Mutating a minibinder against an Acinetobacter glycosyltransferase

The target is a glycosyltransferase family A protein from Acinetobacter.

Target sequence: LENKDFNVILIDKPNGGVSTARNAGLSQSKGDLIAFLDSDDKWFPNKLEKQLNLLNEYPEIDLLGCAFDGLYLENEPNGKLLKIEINNLIFKNYFQPSTVIMKKKVFKEIGYFDENQKYAEEGNYFIRIADKFNCFFCNMKVINYGDGKSGFGASGLSANLKEMHKGFVKNLKFAYKNNLISFNKYILALTVEQLKYIRRVIIVGLKK

Starting binder sequence: MSDDERAPYELDASEDRVSVVSPPDPDDPDEDRNVIILVRDGADLDIIITFPGPLGRDPAEIRAVVERALRRR

This is the structural model for those sequences.
């Protein structure tokens, strides 16, 4: 990662939301591997080296995500590598885009983010990927997660909580309607999401 | 196919470039814009960096932003 031979392509477009931005970058991508970074997140200096080593050691990995302070599995050893399937994703979003590296074949097969979904949009994308490709989560922290992303206390957060909840439910409906999960799993995941939503609303209410 | 076709980077002869998908409206100075920086590390890795706001189009400034975001020197 001391490689000095990189090129920068600036794509300047009207704002259509984060999915349209990621899709614009994807449409220009030519690399064997594709990574994402939201500019308010910061990669740790050793992130790429560690992830590339894992991808070389485990060639079966098609998409690799990692931890950050908001998503670290306290009950698992640091550095543990977990295979993530749809039945995991319907209960927990393991893939924050700024931690993700995926193979070009994933993009070639799955295509683009759904530009019509404005909240929890990455969940739809990663569910589609996990249906067809080997997705893994490594329990090691690799990013500082966004300045000002201090959880649910930000300005306008109450409206965002409801919209995020709707987005999570939309992802579950997508998985069920496309026969990716059973009815029993769908109902269970909806129940869990409802409980998590109530918890988030209570937490925001207590911060007042 | 035609909806996602853009000038391929190989047409740029491996140099930095700016691609303006739709030019800014000179009559709307407050127009919201996305700025996406695609960084190629040789032929092996593309890094898609998404920015919510405007950046200058000076290549040196853009490269400095990329190096800071990647925590490189």
């Amino acid at each position: 990662l001391e490689n000095k031979d990189f090129n920068v392509i600036l794509i300047d477009k009207p704002n259509g939301g984060v999915s349209t931005a990621r899709n614009a970058g994807l449409s220009q991508s030519k690399g064997d591997l594709i990574a994402f970074l939201d500019s308010d997140d910061k990669w740790f200096p050793n992130k790429l080296e560690k992830q590339l080593n894992l991808l070389n050691e485990y060639p079966e990995i098609d998409l690799l995500g990692c931890a950050f302070d908001g998503l670290y599995l306290e009950n698992e050893p640091n550095g543990k590598l977990l295979k993530i399937e749809i039945n995991n994703l319907i209960f927990k979003n393991y893939f924050q885009p700024s931690t993700v590296i995926m193979k070009k074949k994933v993009f070639k097969e799955i295509g683009y983010f759904d530009e019509n979904q404005k909240y929890a949009e990455e969940g739809n994308y990663f569910i589609r990927i996990a249906d067809k490709f080997n997705c893994f989560f490594c329990n090691m922290k690799v990013i500082n997660y966004g300045d000002g992303k201090s959880g649910f206390g930000a300005s306008g957060l109450s409206a965002n909580l409801k919209e995020m909840h709707k987005g999570f439910v939309k992802n579950l409906k997508f998985a069920y309607k496309n026969n990716l999960i059973s009815f029993n799993k769908y109902i269970l995941a909806l129940t869990v999401e409802q409980l998590k939503y109530i918890r988030r609303v209570i937490i925001v209410g207590l911060k007042k | 196919m035609s909806d996602d076709e853009r000038a391929p980077y190989e047409l740029d002869a491996s140099e930095d470039r700016v691609s303006v998908v739709s030019p800014p409206d000179p009559d709307d100075p407050d127009e919201d814009r996305n700025v996406i920086i695609l960084v190629r590390d040789g032929a092996d890795l593309d890094i898609i960096i998404t920015f919510p706001g405007p950046l200058g189009r000076d290549p040196a400034e853009i490269r400095a932003v990329v190096e800071r975001a990647l925590r490189r020197r």

All complexes described here are computed models, and every binding outcome is predicted from them rather than measured.

1. The first mutant is N34Q. In the binder's second strand, N34 hydrogen-bonds to target K13, N15 and G16 and rests against A21. Predicted affinity is essentially unchanged, so the starting design remains the parent. The longer glutamine keeps these contacts and also reaches target T20 and the G17 backbone, but the added hydrogen bonds may only repay the cost of ordering a more flexible side chain.

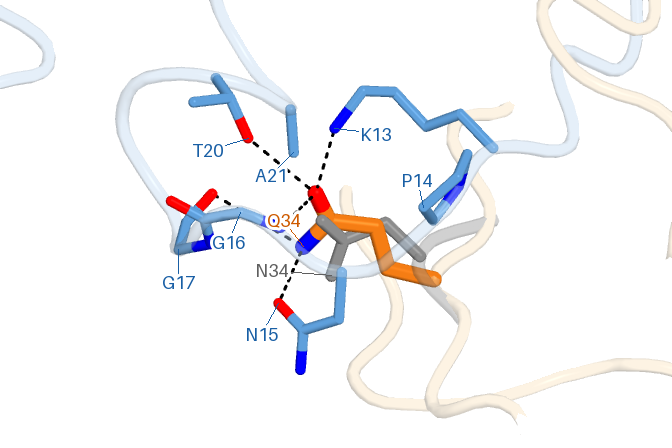
N34Q beside target K13, N15, G16, G17 and T20, with the old side chain gray, the new one orange and target residues blue. The close-ups each come from a single predicted structure, whose polar contacts are dashed; the discussion ignores those that don't recur across predictions.

2. R6L/I37Y/I48F changes a loop arginine with no stable contact, a second-strand isoleucine that grazes target V8 to L10, and a third-strand isoleucine seated against target G25, L26 and F36. Predicted affinity falls sharply, and the mutant is dropped. The binder can no longer be placed reliably. The aromatic rings may crowd the interface, but no single mutation can be blamed.

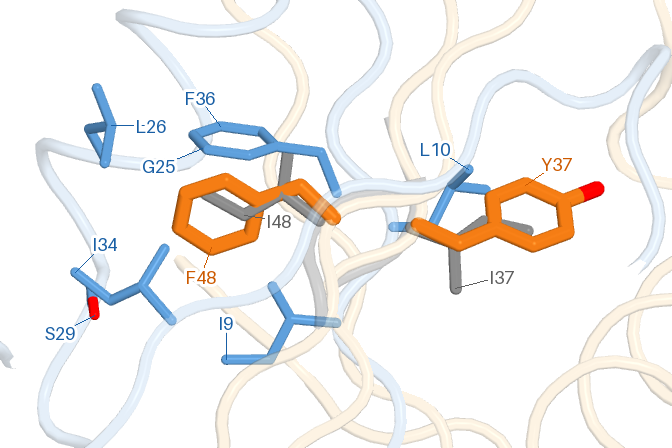
I48F and I37Y with target I9, L10, G25, L26 and F36.

3. N34Q/D41T/L45V combines the first mutation with changes at binder D41, which skims target D5 and F6, and third-strand L45, which lies against target L33 and L48. The set is predicted to boost binding and becomes the parent. Q34 again reaches target T20, T41 stays peripheral, and V45 keeps target L33. Valine and threonine both favor strands and may steady the binder's conformation. Since N34Q alone is neutral, the gain seems to need at least one of them.

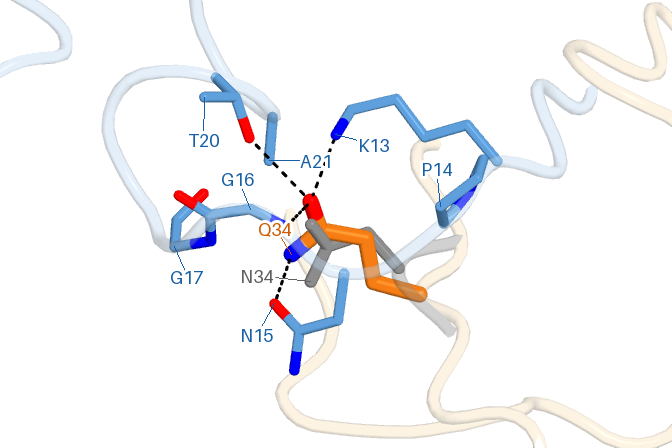
N34Q among target K13, N15, G16, T20 and A21.

4. V45E replaces the valine that touches target L33. The result is a predicted loss, and valine stays. Glutamate still meets L33 and extends to target L52, but a carboxylate among leucines probably gives up water without finding a polar partner.

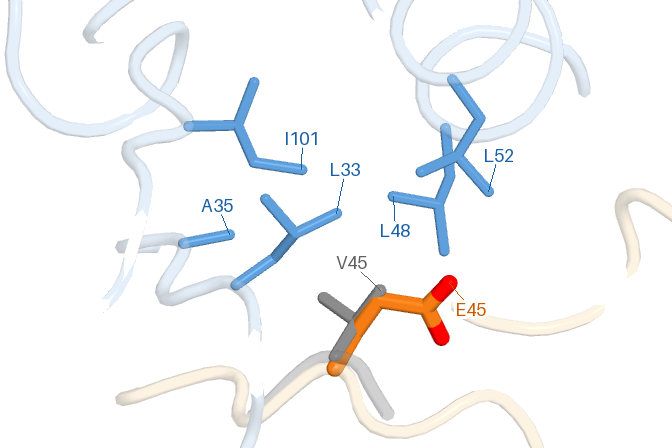
V45E with target L33, A35, L48, L52 and I101.

5. A13Y/I37F alters a loop alanine with no lasting contact and the second-strand isoleucine, which in this parent touches target V8. Predicted affinity falls, and neither mutation is kept. Y13 finds no partner, while F37 adds target L10 and the binder's first strand loses packing against target I9 and I11. The ring may disturb that neighboring strand, although its effect is not isolated.

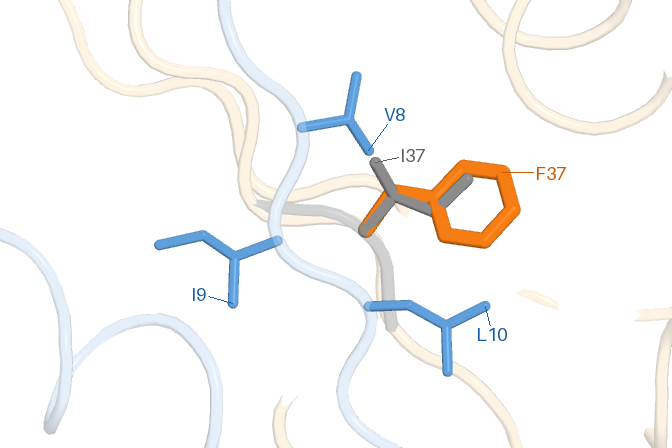
I37F next to target V8, I9 and L10.

6. E10R/R33K/R40Y involves a free loop glutamate and two second-strand arginines. R33 forms a salt bridge with target D12 and touches K13 and P14, while R40 contacts target N7, I9, Q28 and K30. A large predicted loss rules the mutant out. K33 retains only the K13 contact, Y40 keeps much the same neighbors, and R10 brushes target L52. The whole binder shifts, and its first strand loses hydrogen bonds to target V8. The missing salt bridge may contribute, though any of the mutations could drive the movement.

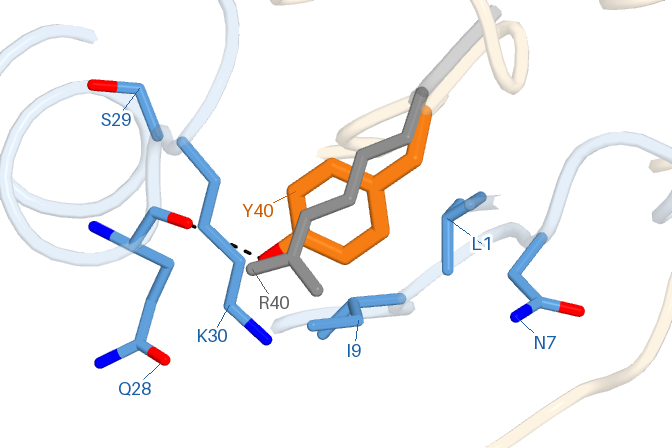
R40Y with target N7, I9, Q28 and K30.

7. V20I enlarges a first-strand valine that only just reaches target D12. Predicted binding holds level, and the parent stands. Isoleucine is equally marginal, so its extra methyl group apparently has nothing to fill.

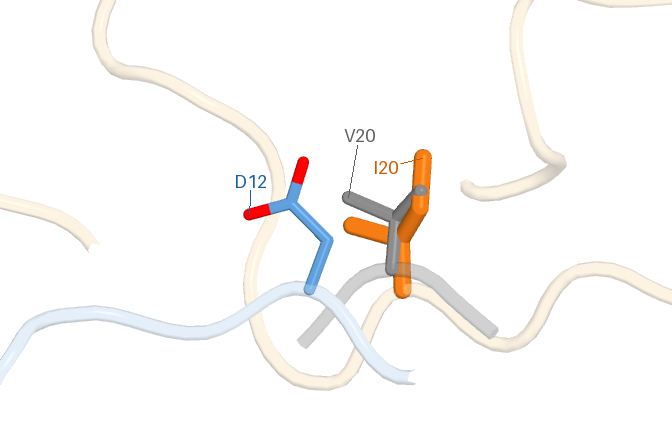
V20I near target D12.

8. S19L changes a first-strand serine that pairs with the backbone of target L10 and D12, touches I11 and hydrogen-bonds to Q28. There is no appreciable predicted change, and serine is retained. Leucine preserves the backbone pairing and trades the Q28 hydrogen bond for packing, plausibly an even exchange.

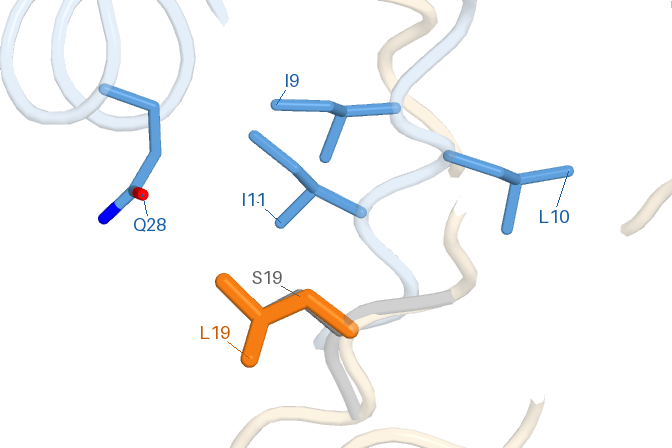
S19L with target I9, L10, I11 and Q28.

9. T50P falls at the end of the third strand, where threonine pairs with the backbone of target L37 and S39, hydrogen-bonds to D38 and touches A21. Predicted affinity rises, making this the new parent. Proline, with neither an amide hydrogen nor a hydroxyl, gives up most of those bonds but keeps one to S39. It now meets target V18, and the backbone of binder P52 bonds to target N15. A stiffer strand end and new nonpolar contact may outweigh the lost bonds.

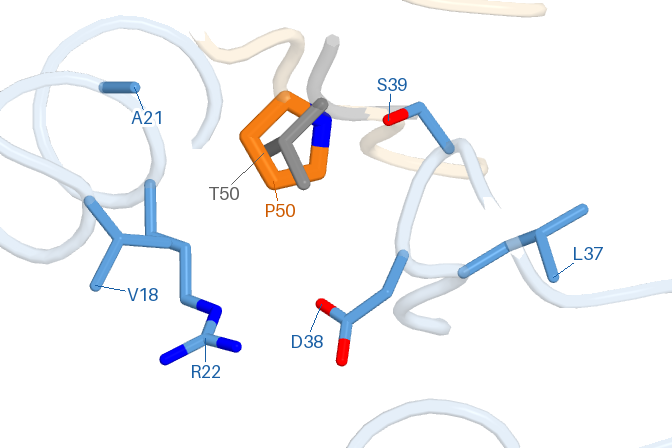
T50P with target V18, A21, L37, D38 and S39.

10. E10D/D46S/I47F changes the free loop glutamate and two third-strand residues. D46 hydrogen-bonds to the backbone of target K30 and G31, and I47 sits against target A35 and W43. The combination is predicted to diminish binding and is set aside. D10 remains free, S46 loses the G31 bond, and F47 keeps its neighbors, but binder A69 no longer pairs with target W43. Either the shorter polar group or a ring crowding the tryptophan could be responsible.

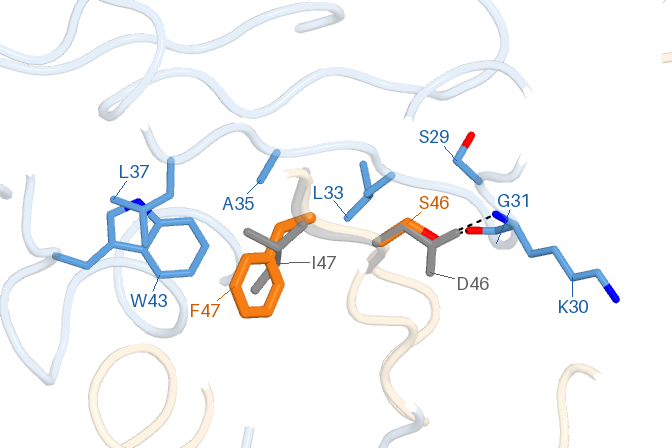
D46S and I47F with target K30, G31, A35 and W43.

11. Q34N/V45L/P50T restores three starting residues. In the parent, Q34 bonds to target K13, N15, G16 and T20, V45 touches target L33 and L48, and P50 touches target V18. Predicted affinity drops steeply, so the parent is kept. N34 and L45 make similar contacts, while T50 recovers its hydrogen bonds but leaves V18, and binder P52 loses target N15. This fits a benefit from proline. The mutant differs from the start only by D41T, which therefore seems unable to deliver the earlier gains alone.

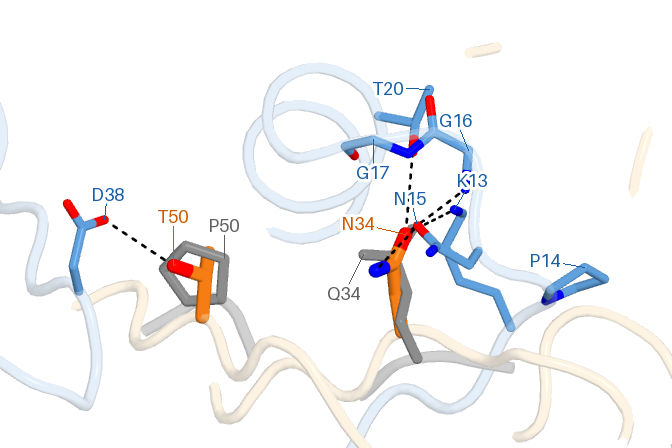
Q34N and P50T with target K13, N15, T20 and D38.

12. D32E/G42A alters two binder loops, where D32 hydrogen-bonds to and leans on target N15, and G42 lightly touches target K4 and D5. Predicted binding is about the same, and neither is carried forward. E32 keeps only the backbone pairing with N15, while A42 gains backbone pairing with D5, so the effects may cancel.

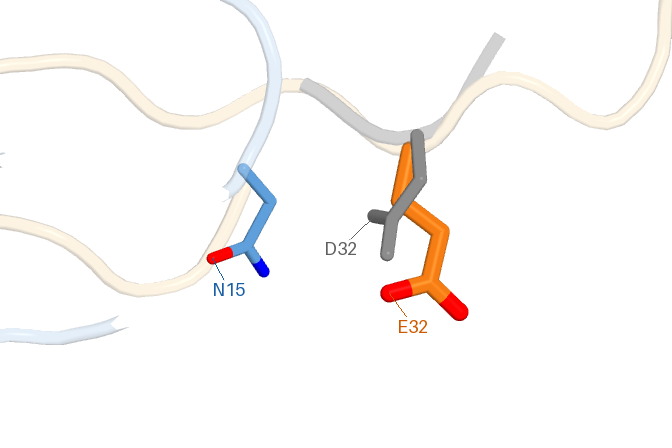
D32E beside target N15.

13. I47T/F51L/P52A spans the third strand and the following loop. I47 contacts target A35 and W43, F51 covers target S39, and the P52 backbone bonds to target N15. The mutant gives a predicted loss and is discarded. T47 has the same neighbors but offers them less hydrophobic surface, L51 and A52 scarcely reach S39, and the N15 bond disappears. Any of these could account for the loss.

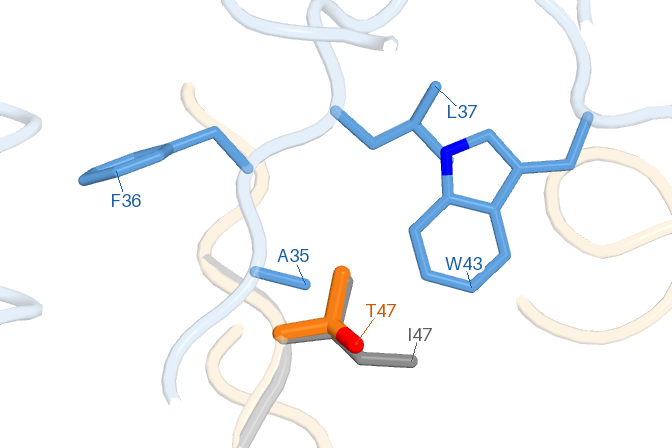
I47T with target A35, F36, L37 and W43.

14. I49K replaces a third-strand isoleucine lying against target L37 and S39. It is predicted to diminish binding greatly, and isoleucine stays. Lysine still touches L37 and bonds to the S39 backbone, but neighboring binder P50 loses its hold on target V18 and S39. The likely costs are a charge beside a hydrophobic side chain and a displaced strand end.

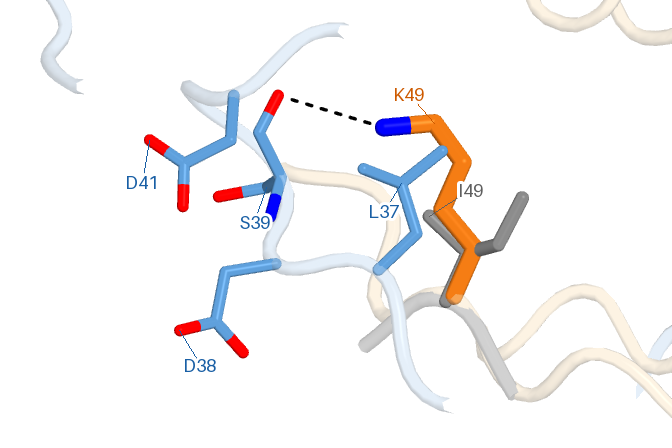
I49K with target L37, D38, S39 and D41.

15. In A13S/R40V/F51L, the loop alanine grazes target N7, the arginine contacts target N7, Q28 and K30, and the phenylalanine covers target S39. Predicted affinity hardly moves, leaving the parent in place. S13 and L51 make little or no contact. V40 keeps the backbone pairing with N7 and meets target I9, and relief of repulsion from target K30 may offset the contacts lost. Tolerance of F51L here points toward I47T or P52A as the cause in mutant 13.

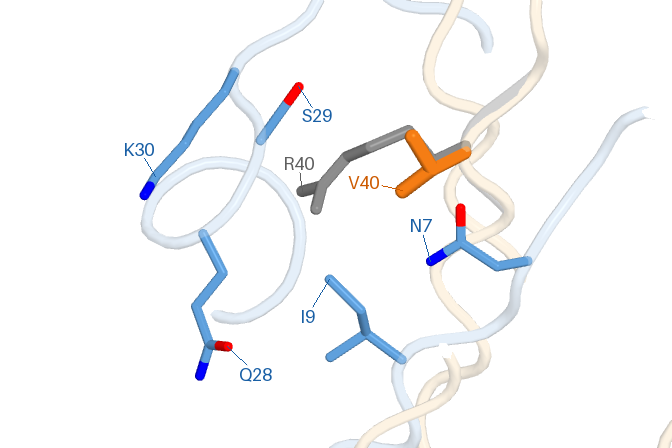
R40V with target N7, I9, Q28 and K30.

16. I48E/R71Q changes the third-strand isoleucine nestled among target G25, L26, I34 and F36, and a tail arginine touching target P45. The predicted outcome is neutral, and the parent carries on. E48 preserves the backbone pairing and most of the packing, touches target R22 and bonds to the L26 backbone. Q71 adds target K42 and W43. The nearby R22 may make a carboxylate tolerable, or Q71 may compensate for it.

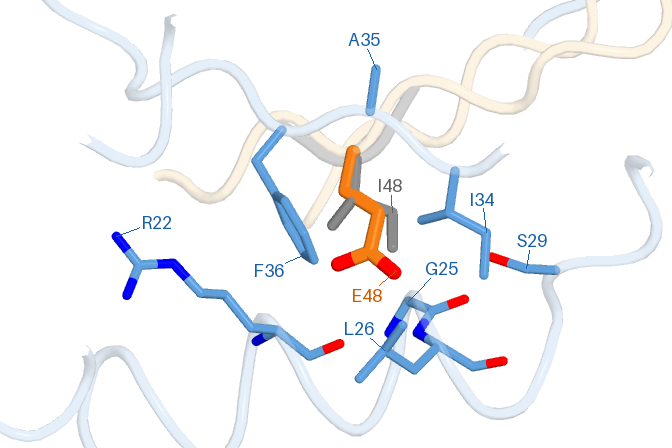
I48E with target R22, G25, L26, I34 and F36.

17. D16M/I36A changes a first-strand aspartate resting on target V8 and a second-strand isoleucine against target I11, K13 and A21. This brings a predicted gain, and both mutations are kept. M16 offers V8 a nonpolar partner, and binder E15 now pairs with the V8 backbone. A36 keeps its backbone bond to I11 and its contact with A21, while binder P50 gains target A21 and R22. Better matching at V8, closer seating around the smaller alanine, or both could explain the result.

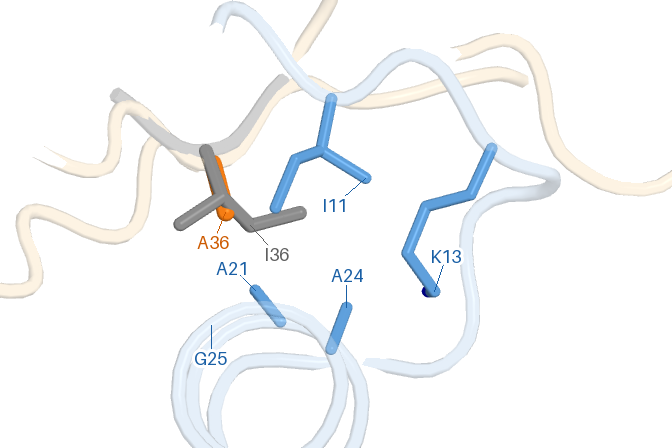
I36A with target I11, K13, A21, A24 and G25.

The best design overall is mutant 17, which carries D16M/N34Q/I36A/D41T/L45V/T50P. It has a confidently modeled interface and a large predicted gain in binding over the start.

Final binder sequence: MSDDERAPYELDASEMRVSVVSPPDPDDPDEDRQVAILVRTGADVDIIIPFPGPLGRDPAEIRAVVERALRRR

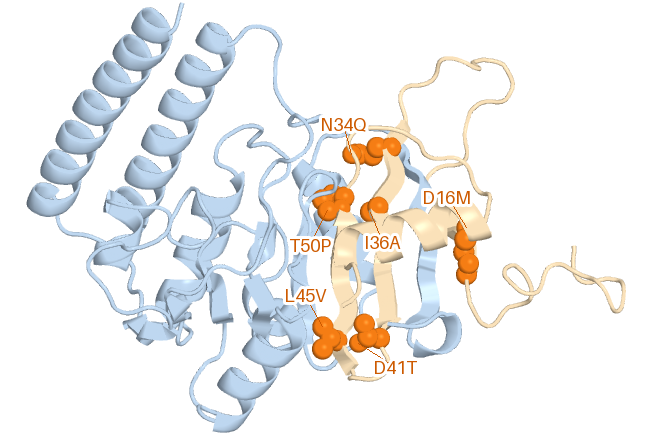
The final complex, with the target pale blue, the binder pale orange and side chains that differ from the start as orange spheres.

For this target, the predictions favor a binder built on strand pairing. Binder residues 15 to 21 and 32 to 42 make backbone hydrogen bonds along target D5 to N15, and binder residues 44 to 50 do so along target D32 to S39. On the binder's third strand, the favored side chains are valine at 45, aspartate at 46, isoleucine at 47 and 49, and proline at 50. The evidence is cleanest at 45, 49 and 50, which are each mutated alone. Methionine at 16 with alanine at 36, and glutamine at 34 with threonine at 41 and valine at 45, are favored as sets. Binder R33, which bridges to target D12, seems worth preserving.

The predictions argue against glutamate at binder position 45 and lysine at 49, both of which face target leucines. Less certainly, they disfavor aromatic rings at 37, 47 and 48, and threonine at 47. Binder positions 19 and 20 have some latitude, as do 40 and 48 in combined mutants. Added contacts alone do not reliably raise predicted affinity, and the models appear to prefer side chains that suit their neighbors while letting the paired strands sit undisturbed.